We start with an 85-residue helical minibinder that lays its second and third helices against a STAS/SEC14 domain-containing protein from Nonlabens. The structures and binding effects here are all computed, and only experiments could confirm them.

Here is the target: MNILELGFGKFELHKDIIIGIINEGIHFNMALNSILNDEIIAHYGTEQKLGYISMRENSYSIDPMVHLYNTKHQNLRSISIVESNSQIISSVDLESKFFKPGKLQSFFNKEHAINWTNSQLLN

And here is the starting binder: MKTKIEKEIEKAFKKFKKKLKEKGKGADEKELKELMDELKKIFDELMKAIKKEKNKKRYEELIYNNYAELAREIFDRLEELEEKQ

Here is the predicted structure of the unmutated complex.
């Protein structure tokens, strides 16, 4: 398992799951998403099925268009959002409008997100 | 009953949608990327404008729905052009 440390976040690169934490105060936008995607492609290639898990433990903002552009990555099967602080739920529903239908979901804990992610990797 | 803020949100996206229909047909990749950047700016400005509003969640939904619809329209066109290259 490799760890990517980028200036805006830290990403654990597992076999077919990426677990990321964006730093406090970041605005995660298209430019940062491009940097992250380049690193993911360099590590996994473009063919291996992948799931992404966002551990949203820090306060940051996101341009939801990143989810739309990430639909270009056919091997990205799912996006899970783990909100350990229960304050945030409605923005996930809004963000899901930008990704593949039914493929972006939120969870209260990491274990549930991993289980769902594995289920999305099976097809 | 639409609030003044909801009307301003709808007006901004309606104006952009008209521009997209006029300029988007036949637009090249550069022009479509410029339209996407413009749409992003509209989104950012509207989100800033509602930041402290009492009904923020209602306004966010309206903004996100319009942004998603228009962004996808431009994105689909960009993908069509990239496949021809």
């Amino acid at each position: 398992m490799n760890i990517l440390e980028l200036g805006f976040g830290k990403f654990e690169l597992h076999k077919d799951i990426i677990i990321g934490i964006i730093n406090e105060g970041i605005h995660f936008n298209m430019a940062l998403n491009s940097i992250l995607n380049d690193e993911i492609i360099a590590h996994y290639g473009t063919e291996q099925k992948l799931g992404y898990i966002s551990m949203r433990e820090n306060s940051y903002s996101i341009d939801p268009m990143v989810h739309l552009y990430n639909t270009k990555h056919q091997n990205l099967r799912s996006i899970s959002i783990v909100e350990s602080n229960s304050q945030i739920i409605s923005s996930v529903d809004l963000e899901s409008k930008f990704f593949k239908p039914g493929k972006l979901q939120s969870f209260f804990n990491k274990e549930h997100a991993i289980n769902w992610t594995n289920s999305q990797l099976l097809n | 009953m639409k609030t003044k803020i909801e009307k301003e949100i709808e007006k901004a996206f309606k104006k952009f949608k008209k521009k997209l229909k006029e300029k988007g047909k036949g637009a090249d990749e550069k022009e479509l990327k410029e339209l996407m950047d413009e749409l992003k700016k509209i989104f950012d400005e509207l989100m800033k404008a509602i930041k402290k509003e009492k009904n923020k969640k209602r306004y966010e939904e309206l903004i996100y729905n319009n942004y998603a619809e228009l962004a996808r329209e431009i994105f689909d066109r960009l993908e069509e052009l990239e496949e021809k290259q």

From the binder's second helix, Met36, Lys40 and Phe43 meet the target around Asp63, Pro64 and Met65. Along its third, Tyr64 and Tyr67 span target Pro64 and Phe98, while Phe75 and Glu82 reach target Lys72. Each variant is built on the running best and compared with it.

We begin with K40R+Y67L+R72N+E82Q, a poorer predicted binder. Binder Arg40 keeps the salt bridge to target Asp63, but the other swaps give up hydrogen bonds to target Asp63 and the Lys97 backbone, and a salt bridge to target Lys72. Any of these losses may contribute.

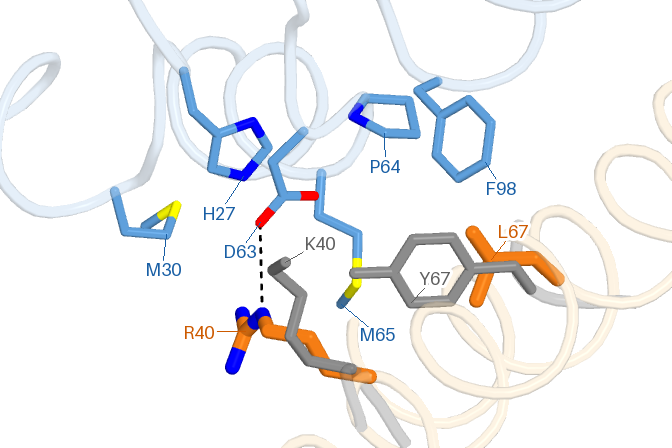
Y67L and K40R near target Asp63, Met65 and Phe98, with old side chains gray, new ones orange and target residues blue. Only one of the repeated predictions is pictured each time, with dashes for its possible hydrogen bonds; a bond that most other predictions lack is treated as absent in the text.

With E60K+E61L+Y67D+F75S, computed binding goes down sharply. No reliable bound arrangement emerges, so we can only infer why: two aromatic rings leave the interface, and a negative charge would land near target Asp63.

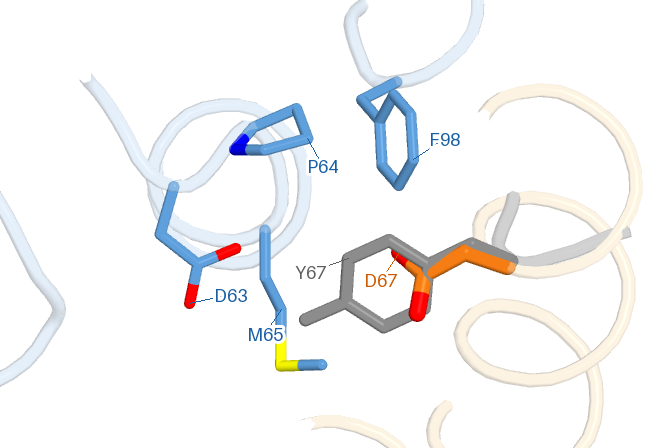
Y67D, overlaid on the earlier pose, beside target Asp63, Pro64, Met65 and Phe98.

For R72Y+F75Y+E79D+E82K, the predicted effect is negative. Binder Asp79 takes over the salt bridge to target Lys72, but the hydrogen bond to the target's Lys97 backbone goes, and binder positions 36 and 75 both lose touch with target Tyr69. The replacement bridge apparently isn't enough.

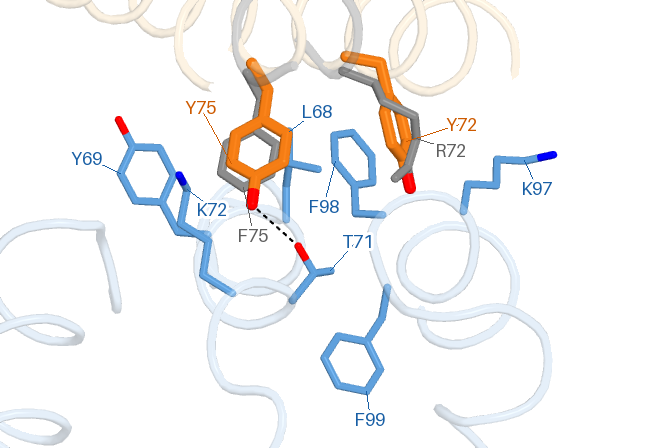
F75Y and R72Y near target Leu68, Tyr69, Lys72 and Lys97.

Y67F on its own is predicted to be harmful. The ring still rests against target Pro64, Met65 and Phe98, but without a hydroxyl it cannot hydrogen-bond to target Asp63. That is a fairly clean sign that the bond matters.

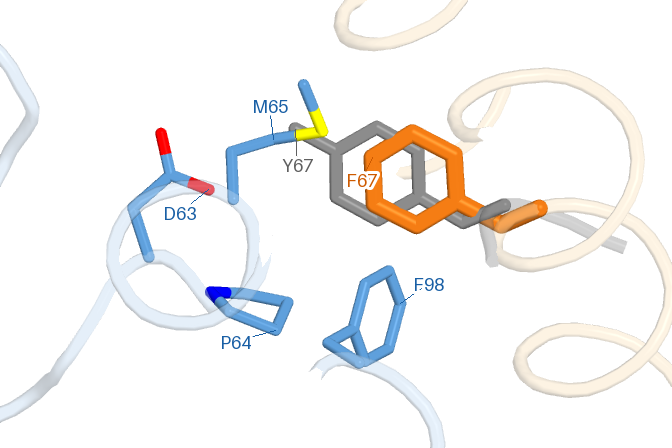
Y67F beside target Asp63, Pro64, Met65 and Phe98.

A71V gives a much poorer predicted binder. Valine presses against target Met65 and Leu68, which alanine only grazes, yet binder Tyr67 loses target Met65, and binder Met36 and Phe75 lose target Tyr69. The branched side chain may be wedging the surfaces apart.

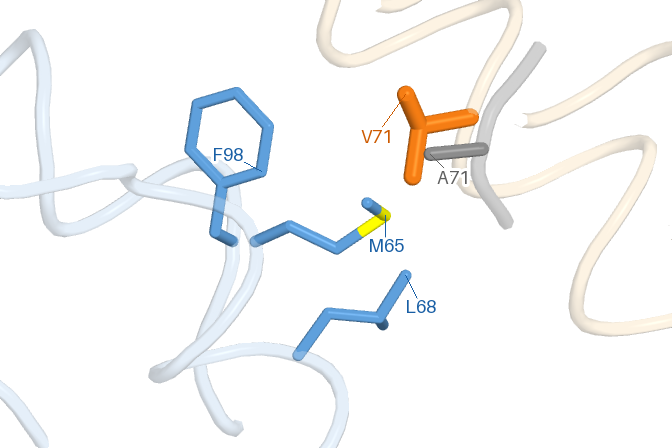
A71V facing target Met65, Leu68 and Phe98.

With K40S, computed binding goes up. A salt bridge to target Asp63 becomes a hydrogen bond, binder Tyr67 settles against that aspartate too, and binder Asp44 gains a hydrogen bond to target His27. Although binder Met36 loses target Tyr69, the shorter side chain seems to allow a closer local fit. This becomes the running best.

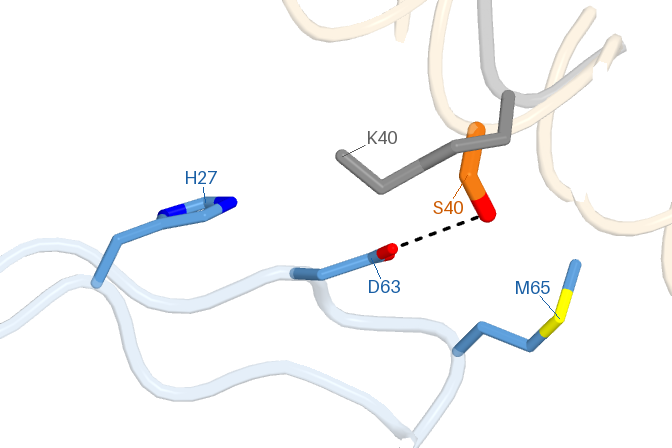
K40S near target His27, Asp63 and Met65.

Now take Y67A, whose predicted effect is strongly negative. Alanine only brushes target Met65 and Phe98, giving up the ring's packing and its hydrogen bond to target Asp63. New contacts from binder Leu39 and Tyr64 apparently cannot compensate.

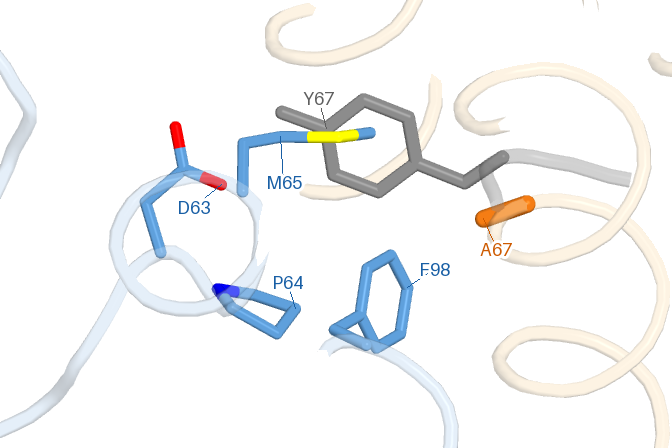
Y67A beside target Asp63, Pro64, Met65 and Phe98.

D44N+Y64H+A71R+F75I is predicted to be very harmful, and the binder cannot be placed with confidence. Two broad aromatic contacts are altered, and a long, charged arginine replaces the alanine against target Met65. We can't separate their effects.

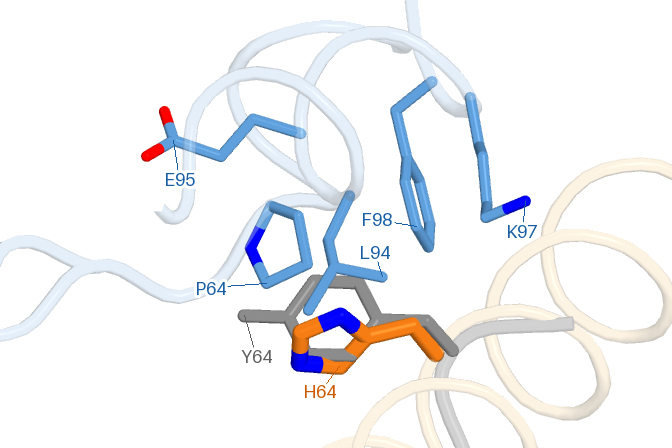
Y64H, overlaid on the earlier pose, near target Pro64, Leu94 and Phe98.

K57R leaves computed binding about level. Where lysine has no lasting contact, arginine hydrogen-bonds to the target's Ser90 backbone, touches its Leu94 and forms a salt bridge with its Asp93. The contacts don't explain the lack of gain, and the running best keeps lysine.

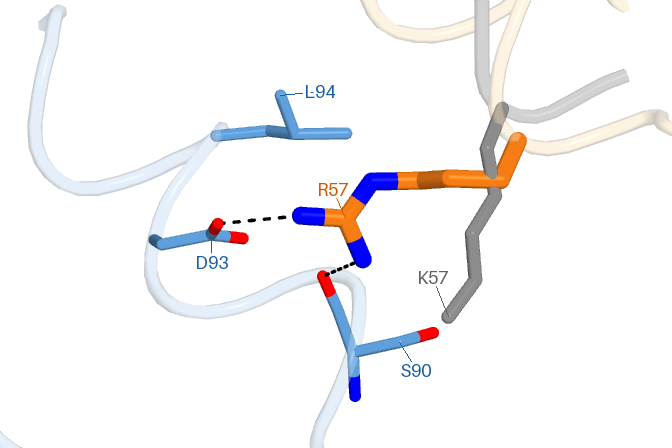
K57R beside target Ser90, Asp93 and Leu94.

With F43V, computed binding goes down. Valine no longer reaches target Pro64, and the hydrogen bonds from binder Ser40 and Tyr67 to target Asp63 disappear, along with that from binder Asp44 to target His27. The ring may hold this whole patch in position.

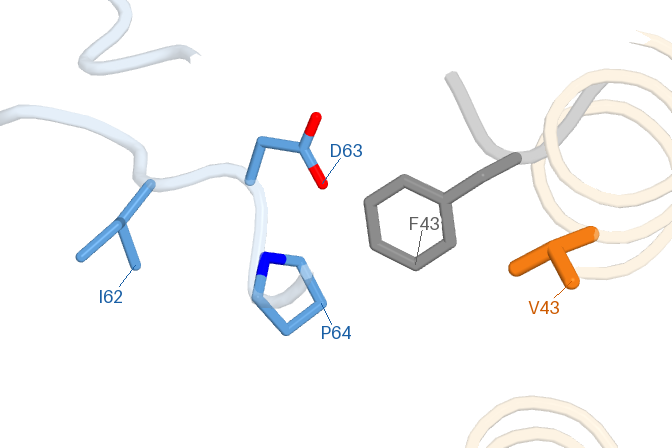
F43V near target Ile62, Asp63 and Pro64.

L39R+F43L+Y67A+F75M is a far poorer predicted binder, with no trustworthy docking position. It includes Y67A, already very damaging alone, so we learn little about the other swaps.

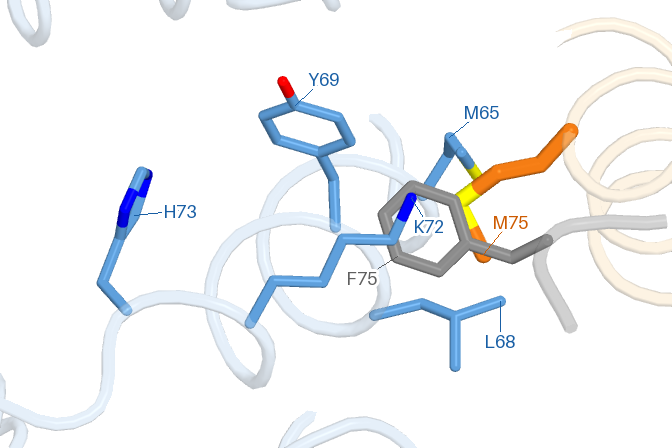
F75M near target Leu68, Tyr69 and Lys72.

Next is A68Y, and the predicted effect is positive. Alanine touches target Phe98, while tyrosine covers both that ring and target Lys97. Binder Tyr64 gives up its contact with the former, and binder Asn65 and Arg72 lose interactions with the latter, so the broad aromatic surface seems worth the trade. We carry it forward with K40S.

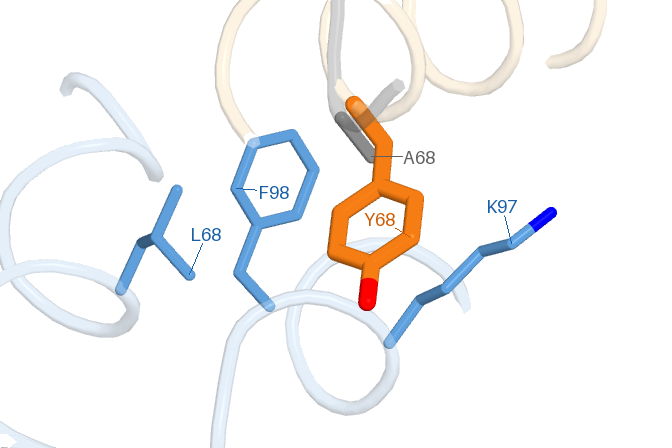
A68Y beside target Leu68, Lys97 and Phe98.

F43M sends computed binding steeply down. Methionine still touches target Pro64, though binder Asp44 loses its hydrogen bond to target His27. As with valine, the missing rigid ring may be the problem, but the contacts don't explain why this drop is so large.

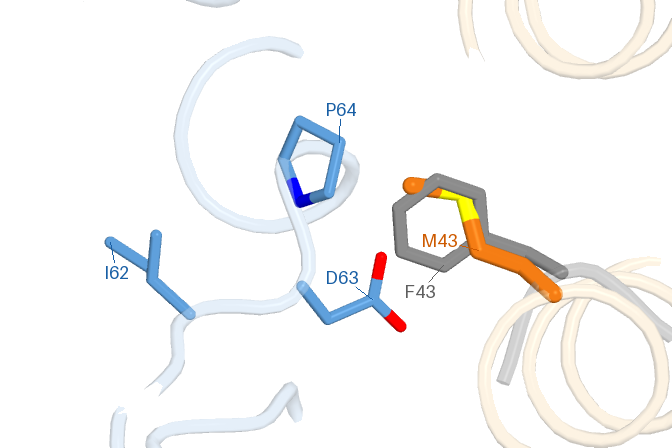
F43M near target Ile62, Asp63 and Pro64.

For S40R+D44F+Y68Q+F75Q, the predicted effect is strongly negative, and the binder's placement is uncertain. Bulky residues replace the hydrogen-bond partners of target Asp63 and His27, while polar glutamines replace two packing rings. Several patches probably suffer together.

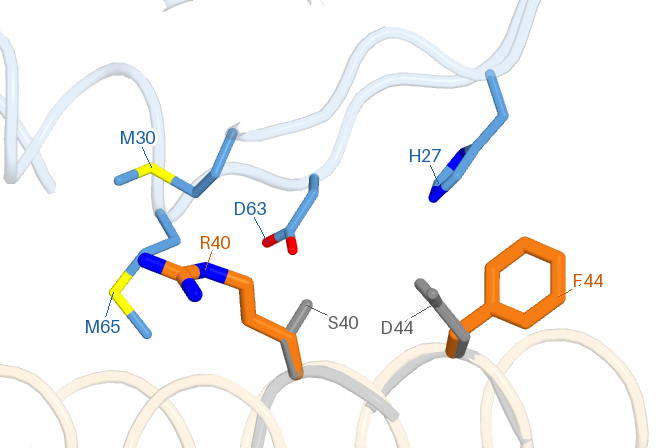
S40R and D44F, overlaid on the earlier pose, near target His27, Asp63 and Met65.

E61N is predicted to be harmless, though no better. Asparagine only skims target Leu94, where glutamate lies against it, suggesting that this particular contact adds little overall. The running best stays as it is.

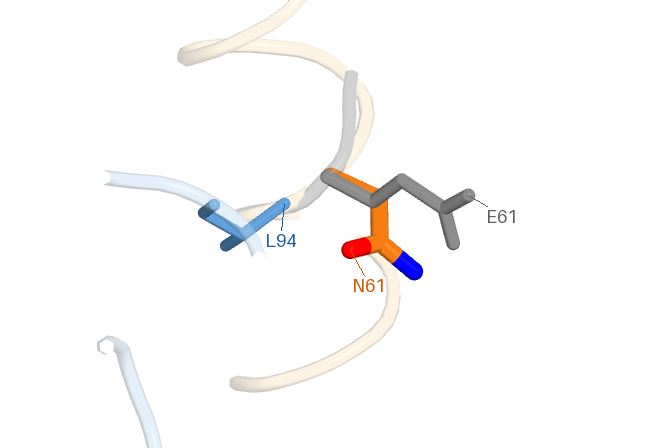
E61N beside target Leu94.

L39I+K57L+Y68W+A71Y makes a much poorer predicted binder, with no dependable complex to inspect. Since even valine is poorly tolerated at binder position 71, crowding by tyrosine is a reasonable suspect, although this variant doesn't isolate it.

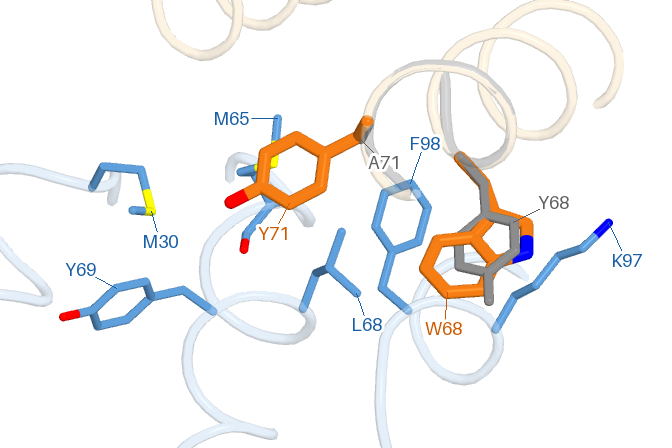
Y68W and A71Y, overlaid on the earlier pose, near target Met65, Leu68, Lys97 and Phe98.

K33E+E45K+K56L+E60M is predicted to be helpful. Binder Leu56 reaches target Ile89, and binder Met60 spreads over target Ile89, Ser91 and Leu94, a patch the old charged residues hardly touch. Binder Lys57 now engages the target's Ser90 backbone and Asp93, and binder Met36 regains target Tyr69. Binder positions 33 and 45 make no lasting contact, so the new hydrophobic packing is the likelier cause, but no swap is tested alone. All four join the running best.

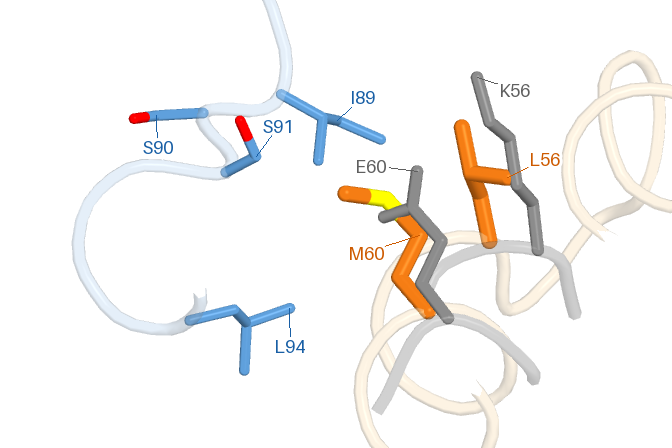
E60M and K56L beside target Ile89, Ser90, Ser91 and Leu94.

With D44E, computed binding is essentially unchanged. Glutamate keeps the hydrogen bond to target His27 and adds packing there, but brings its negative charge near target Asp63. These effects may cancel, and we keep aspartate.

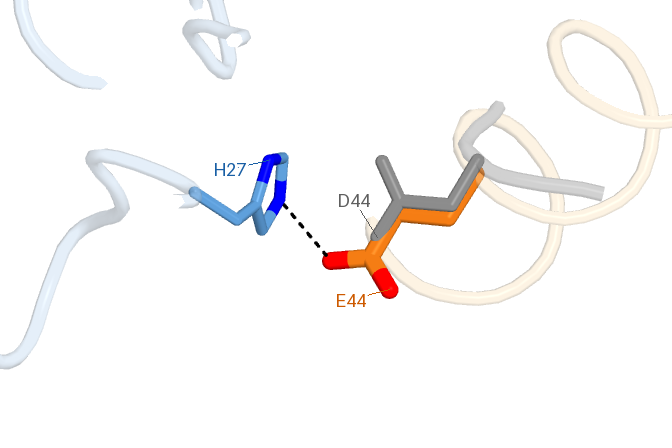
D44E beside target His27.

The best design overall is therefore K33E+K40S+E45K+K56L+E60M+A68Y, a far better predicted binder than the start, with a confidently modelled interface.

Here is its sequence: MKTKIEKEIEKAFKKFKKKLKEKGKGADEKELEELMDELSKIFDKLMKAIKKEKNLKRYMELIYNNYYELAREIFDRLEELEEKQ

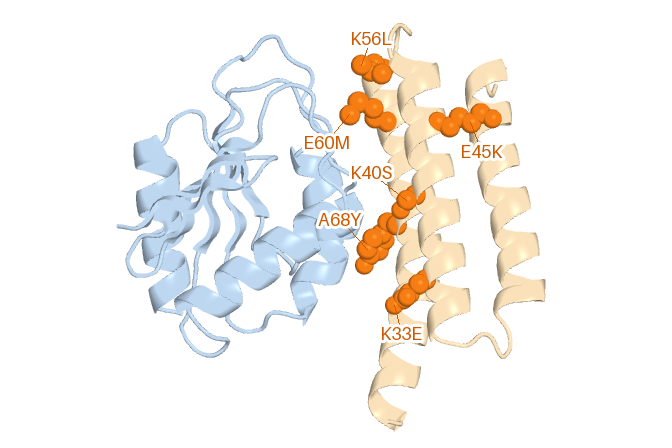
The final complex, with the target pale blue, the binder pale orange and side chains that differ from the start as orange spheres.

So what does this target want? The predictions favor an aromatic core on the binder: Phe43 against target Pro64, Tyr67 across target Pro64, Met65 and Phe98 with its hydroxyl bonded to target Asp63, and Tyr68 over target Lys97 and Phe98. Binder Phe75, against target Leu68, Tyr69 and Lys72, probably belongs here too, though it is only ever changed alongside other residues.

Around that core, they favor a small hydrogen-bonding serine at binder position 40 and accept either acidic residue at 44, facing target His27. Hydrophobic side chains at binder positions 56 and 60 appear to extend the interface usefully toward target Ile89 and Leu94. They argue against enlarging binder Ala71, removing the rings at binder positions 43 and 67, or dropping the hydroxyl of binder Tyr67.